The site considered here on phosphoenolpyruvate guanylyltransferase is a helix with neighbouring loops, where acidic and basic side chains mingle with a few nonpolar ones. Any binder must make up for the water it strips from such a surface. Ours is a helical minibinder of 76 residues, which begins without a reliable docked position. Every structure and every verdict on binding comes from computation, not measurement.

Target: MVPSDAAVVLVPLKSFGSAKSRLGDLLDPAQRSALVRSMAEVVLAAASPLRTVVVCDDDEVADFARNLGAAVVSTPPDGLNESLQTAVERAAAAGVRRVMVVPGDLPFASDLARFADPADDGVLMVADRHGEGTNLLSFAPASGFRLQYGPGSFDAHSVEARRLGLALRVVEDEAIAWDVDEPEDLSPPTSLGSLPEWLPDVETCRHP

Starting binder: MEELYREAREYEAILRKLRRRIRRLERFLQEAEERGGGEDEELIEALKELIEDVKADQAYVKAQLQGVREEIRRRQ

Predicted starting complex, target first:
């Protein structure tokens, strides 16, 4: 069992008004906001019982996070990697032994504590289902690990672990690998679970 | 026989992912070498090591798939 003080889950969340613009052909702004909130709730619940910090630069997101019991790190809008790096540095200064960075768009996330073993001094990752992005990244905040979210982050983080001489463990997990960013992502395998029923059927939306 | 075909399809899927990853890593390495000269020596070395490890994984999976395919032929 991982003590809650030994590990922290960092969840970066963007403004609900600007989130998931690539779904704009299928979902109006209110629907996109509702979807993003729903997924963020799933991720925050999945982090229990670990301490959770939402990293954001938007007051509405901060209020949302606090209402769900998460702490907030509010930083200037310097970019995702800079904001997360600030939160990691604060965790290191507080003596936290592991941080786990998990985006808020994983609708099937559960039981994230299984990835936060305090005896593990290496890096643990779960890729997105394409092997390109990073859907879970667990490491020691004092290790000097540089966060490199963006296109090709899975490989960038893999290389960073090697640069620091840290053991790297890549876990295959279909539920964690499923993020929602594009219309195709609204049709997950039924074995993973179901998305909210109010979402339009992607195959129907593709008919002329 | 159905299990052997399933194993073959699983190895084939793994090989497709490994091939794509190697191509991405080699592009990343090329870009780093063109950009940095000597400034990113640790990054370049880490990339080369990772590519080598992924290529070793690819060779292992290729050998496993070859074994499954040979067993399928043996049972026909």
């Amino acid at each position: 069992m991982v003590p809650s003080d030994a590990a922290v889950v960092l969840v970066p969340l963007k403004s609900f008004g600007s989130a998931k613009s690539r779904l704009g052909d299928l979902l109006d702004p209110a629907q996109r906001s509702a979807l993003v909130r729903s997924m963020a709730e799933v991720v925050l619940a999945a982090a229990s019982p670990l301490r959770t910090v939402v990293v954001c630069d938007d007051d509405e997101v901060a209020d949302f996070a606090r209402n769900l019991g998460a702490a907030v790190v509010s930083t200037p809008p310097d970019g995702l990697n800079e904001s997360l790096q600030t939160a990691v540095e604060r965790a290191a200064a507080a003596g936290v032994r592991r941080v786990m960075v998990v985006p808020g768009d994983l609708p099937f996330a559960s039981d994230l504590a299984r990835f936060a073993d305090p005896a593990d001094d290496g890096v643990l990752m779960v890729a997105d289902r394409h092997g390109e992005g990073t859907n879970l990244l667990s490491f020691a905040p004092a290790s000097g690990f540089r966060l490199q979210y963006g296109p090709g982050s899975f490989d960038a983080h893999s290389v960073e672990a090697r640069r620091l001489g840290l053991a790297l463990r890549v876990v295959e997990d279909e539920a964690i690998a499923w993020d929602v960013d594009e219309p195709e992502d609204l049709s997950p395998p039924t074995s993973l679970g179901s998305l909210p029923e109010w979402l339009p059927d992607v195959e129907t939306c593709r008919h002329p | 026989m159905e299990e052997l075909y399933r194993e073959a399809r699983e190895y084939e899927a793994i090989l497709r992912k490994l091939r794509r990853r190697i191509r991405r890593l080699e592009r990343f390495l090329q870009e780093a070498e063109e950009r940095g000269g000597g400034e990113d020596e640790e990054l370049i070395e880490a990339l080369k090591e990772l590519i080598e490890d992924v290529k070793a994984d690819q060779a292992y999976v290729k050998a496993q798939l070859q074994g499954v395919r040979e067993e399928i032929r043996r049972r026909q």

## Mutant 1: E10H/L50I

Binder Glu10 lies in helix 1 and Leu50 in helix 2, neither with assignable contacts. Changing both is predicted to be harmful. The mutant also fails to dock convincingly, leaving no interface to explain the loss.

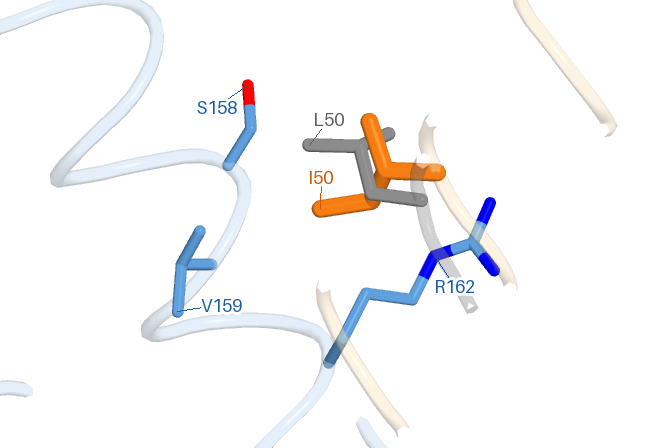
L50I near target Ser158, Val159 and Arg162, with the old side chain gray, the new one orange and target residues blue. Only one of the repeated predictions is pictured each time, with dashes for its possible hydrogen bonds; the text counts only contacts that most of the models share.

## Mutant 2: A13K/L50I/D53E

Again from the undocked start, L50I is joined by changes at Ala13 in helix 1 and Asp53 in helix 2. Predicted binding is greatly improved, making this the incumbent. Ile50 rests against target Ser158, Val159 and Arg162, Glu53 forms a salt bridge with Arg162, and Lys13 finds no lasting partner. Glutamate's extra methylene may bring its charge within reach of the arginine, though no change is tested alone.

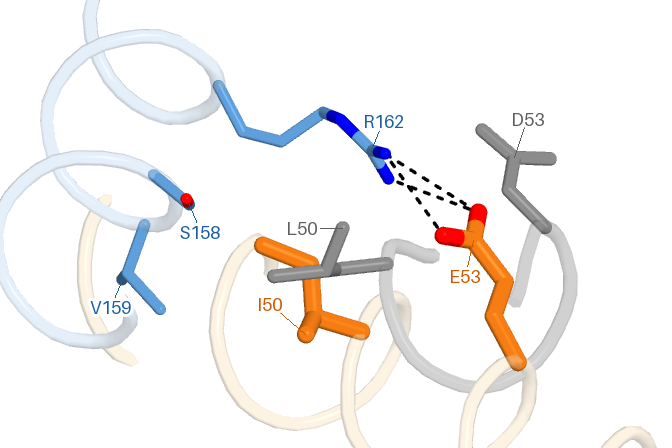
L50I and D53E with target Ser158, Val159 and Arg162.

## Mutant 3: R21L/I50V

Arg21, in helix 1, lies against target Asp155 and pairs with its charge, while Ile50 covers the patch around Val159. The mutant is a far poorer predicted binder, with no dependable placement. Leucine cannot form the salt bridge and valine offers less packing surface; either could be responsible.

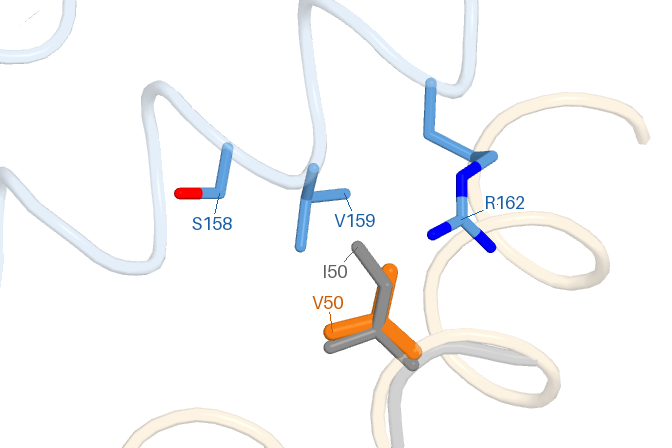
I50V overlaid on the incumbent's pose, with target Ser158, Val159 and Arg162.

## Mutant 4: K17L/R20K/R24S

In helix 1, Lys17 grazes target Arg129 and His130, Arg20 pairs with Glu132, and Arg24 lies on Gly152 while bridging to Asp155. These changes are expected to reduce affinity sharply, and docking becomes uncertain. Stripping two positive charges and a further guanidinium probably weakens the match to the target's acids.

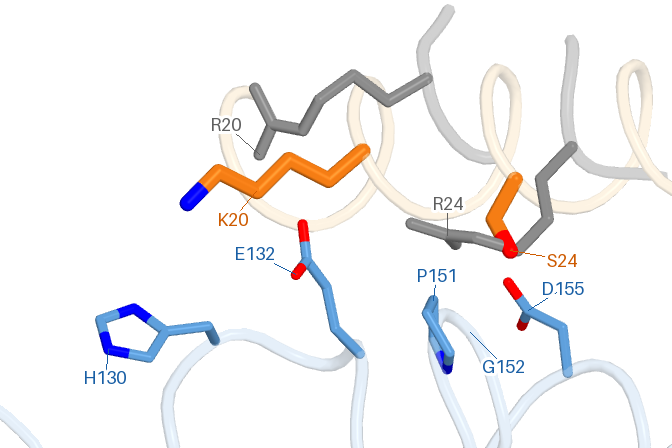
R24S and R20K with target His130, Glu132, Pro151, Gly152 and Asp155.

## Mutant 5: I14T/E42D

Ile14, in helix 1, has no consistent target contact, and Glu42, in helix 2, only brushes target Arg163. The pair is predicted to be helpful and enters the incumbent. Thr14 still has no steady partner and Asp42 still skims Arg163, so the contacts leave the gain unexplained.

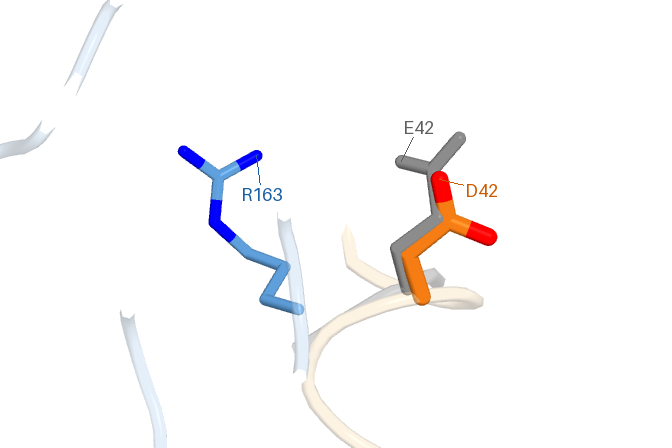
E42D beside target Arg163.

## Mutant 6: E10H/L18K/A59Q

Glu10 and Leu18 in helix 1 and Ala59 in helix 2 all lack persistent target contacts. Predicted binding is reduced. Their replacements lack them too, but the interface shifts: binder Arg24 and Phe28 settle against Asp155 and Asp42 against Arg163, while Ile50 leaves Ser158. The effect is presumably indirect.

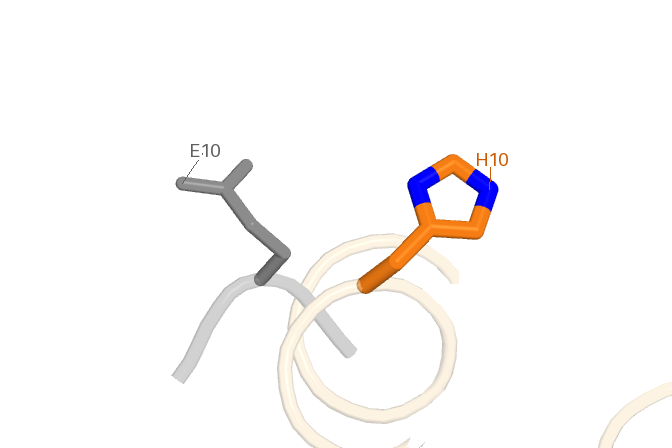
E10H, with no target residue near enough to draw.

## Mutant 7: E10H/L18K

The same two helix 1 changes now come without A59Q. This mutant is predicted to bind more weakly than the incumbent, so the loss does not require Gln59. Neither new residue engages the target, although Arg24 again gains packing on Asp155, and Asp42 on Arg163. Lysine might disturb helix packing normally supported by Leu18, but His10 cannot be excluded.

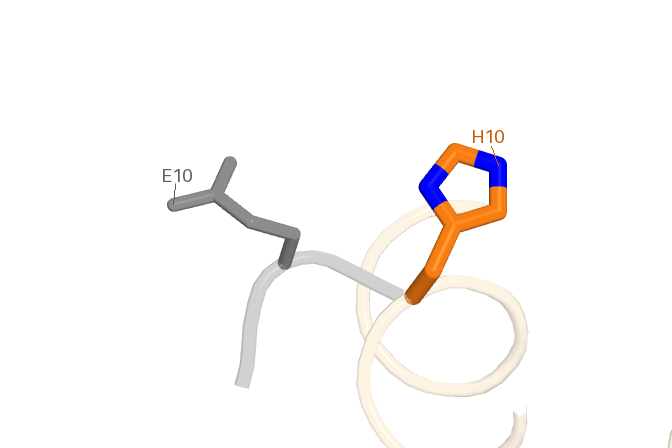
E10H, with no target residue in drawing range.

## Mutant 8: R21F/R24Q

Both binder arginines form salt bridges with target Asp155, and Arg24 also leans on Gly152. Replacing them is predicted to be very harmful, and no credible complex emerges. Two neutral side chains would leave the aspartate without either countercharge, a likely cause.

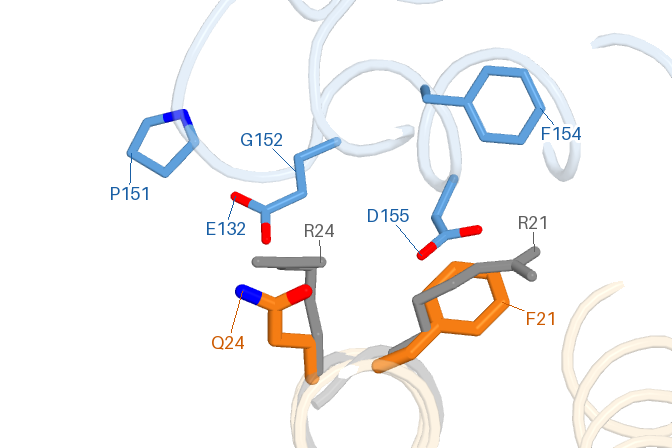
R24Q and R21F overlaid on the incumbent's pose, with target Glu132, Pro151, Gly152, Phe154 and Asp155.

## Mutant 9: E10H/R21S/A59Q

Of these binder residues, only Arg21 steadily engages the target, at Asp155. Predicted binding is much reduced, and the placement is unreliable. Serine has neither arginine's reach nor its charge. It is the main suspect, since the other two changes accompanied a smaller loss in mutant 6.

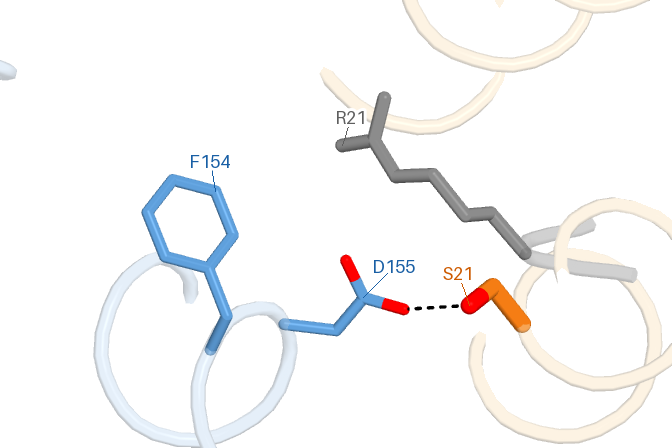
R21S with target Phe154 and Asp155.

## Mutant 10: E49A/E53A

These glutamates, a turn apart on helix 2, both pair with target Arg162. The double alanine is a much poorer predicted binder and has no settled position. Arg162 probably needs at least one acidic partner, though this mutant cannot say which.

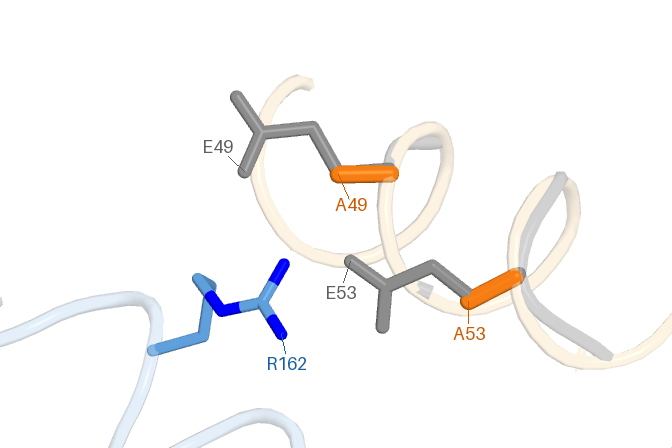
E49A and E53A overlaid on the incumbent's pose, with target Arg162.

## Mutant 11: K17Q/I50L

Lys17 sits at the fringe of target Arg129 and His130, and Ile50 contacts Ser158, Val159 and Arg162. The changes are expected to reduce affinity greatly. The binder still docks, with Gln17 hydrogen bonding to the His130 backbone and Leu50 keeping Val159 and Arg162 but losing Ser158. Leucine's different branching may fit less well, or the lost positive charge may matter.

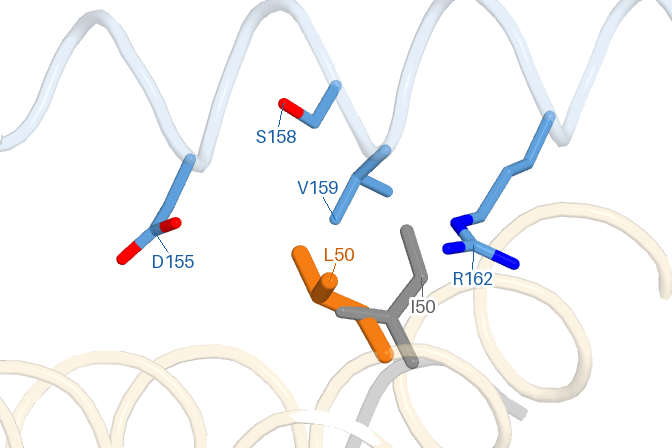
I50L with target Asp155, Ser158, Val159 and Arg162.

## Mutant 12: F28V/I50Y

Phe28, in helix 1, rests on target Ala156, while Ile50 occupies its patch around Val159. This mutant is predicted to bind more tightly and becomes the incumbent. Tyr50 lies across Asp155, Ser158 and Val159 and hydrogen bonds to Asp155. Val28 has no regular target contact, and binder Glu49 loses its bridge to Arg162. A ring with a polar tip plausibly suits this mixed surface, although the smaller Val28 may contribute.

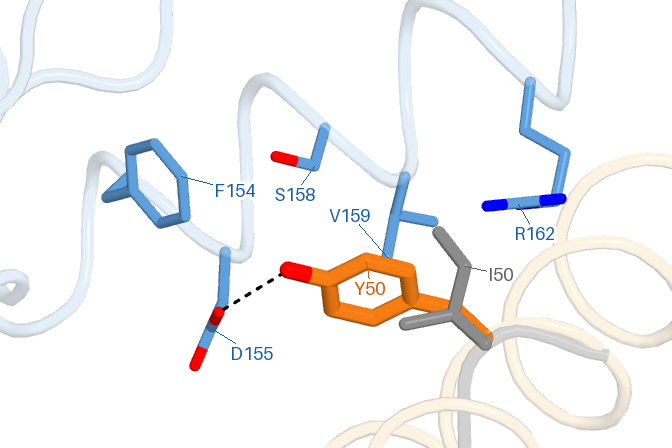
I50Y with target Phe154, Asp155, Ser158, Val159 and Arg162.

## Mutant 13: R20Y/L25Y/L43M

Arg20 pairs with target Glu132, Leu25 in helix 1 contacts Asp155, and Leu43 in helix 2 lies against Arg163. Together the changes are predicted to be severely harmful, and docking turns uncertain. Losing the salt bridge, crowding Asp155 with another ring, or loosening the fit at Arg163 could each play a part.

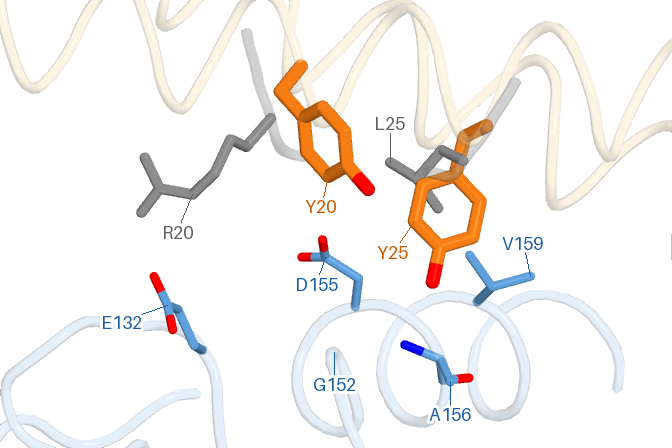
L25Y and R20Y with target Glu132, Gly152, Asp155, Ala156 and Val159.

## Mutant 14: L18K/Y50I

Leu18 has no stable target contact, whereas Tyr50 supplies both packing and the hydrogen bond to Asp155. Predicted binding is steeply reduced, with no trustworthy complex. Isoleucine cannot make that bond. It served earlier, but alongside Phe28 and Leu18, so the surrounding changes probably matter too.

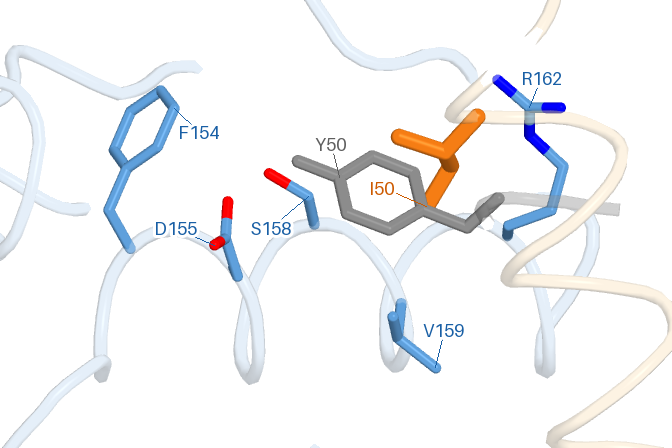
Y50I with target Phe154, Asp155, Ser158, Val159 and Arg162.

## Mutant 15: R21F/Y50L

Binder Arg21 and Tyr50 converge on target Asp155, through a salt bridge and a hydrogen bond respectively. The mutant is predicted to bind far more weakly and finds no firm placement. Two nonpolar replacements would leave the carboxylate poorly compensated if buried.

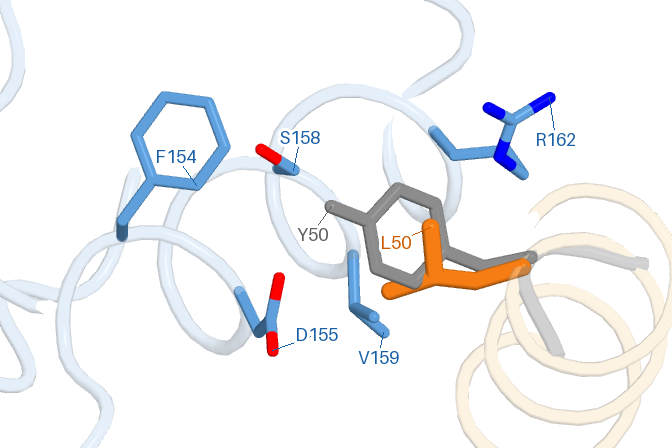
Y50L overlaid on the incumbent's pose, with target Phe154, Asp155, Ser158, Val159 and Arg162.

## Mutant 16: L18K/R21S/Y50I

The same two partners of Asp155 change, along with Leu18, which has no steady target contact. A far poorer predicted binder results, again without convincing docking. Lost polar contacts are a likely reason, but mutant 14 fares badly even with Arg21, so serine's share is unclear.

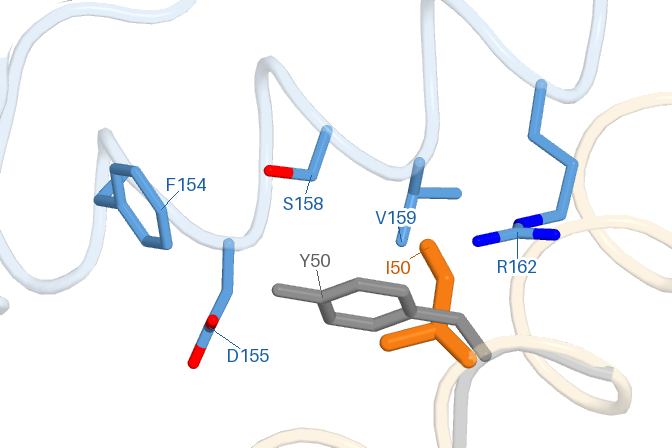
Y50I overlaid on the incumbent's pose, with target Phe154, Asp155, Ser158, Val159 and Arg162.

## What the target wants

The best design is mutant 12, which carries A13K/I14T/F28V/E42D/L50Y/D53E relative to the start. It is a far better predicted binder, with a confidently modelled interface.

Final binder: MEELYREAREYEKTLRKLRRRIRRLERVLQEAEERGGGEDEDLIEALKEYIEEVKADQAYVKAQLQGVREEIRRRQ

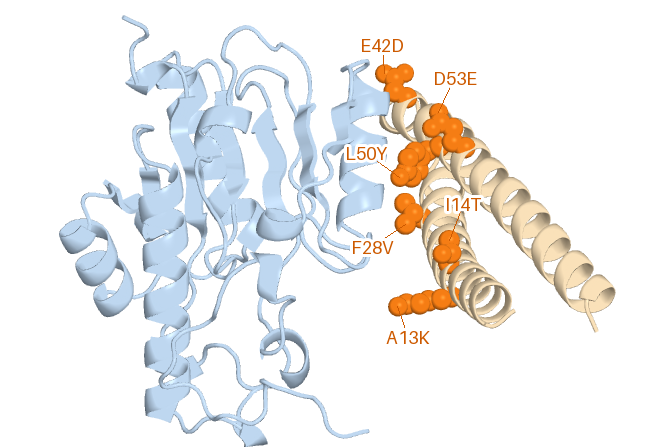
The final complex, with the target pale blue, the binder pale orange and side chains differing from the start as orange spheres.

The predictions favor positive charge on helix 1 and negative charge on helix 2: binder Arg20 opposite target Glu132, Arg21 opposite Asp155, and Glu53 opposite Arg162. Between them, they favor tyrosine at binder position 50, covering Ser158 and Val159 while hydrogen bonding to Asp155.

Packing completes the modelled interface. The binder's long Arg24 lies over target Pro151 and Gly152, and its aliphatic side chains line the target helix: Leu25 on Asp155, Leu47 on Val159, Leu43 on Arg163, and the small Ala46 on Arg162 and Arg163.

The predictions argue against neutralizing the interface arginines, removing both acids facing Arg162, or trading Tyr50 for an aliphatic residue. Every mutant containing E10H or L18K also has poorer predicted binding, even though neither position steadily contacts the target. Since changes always come in groups, these preferences are firmer for combinations than for single residues.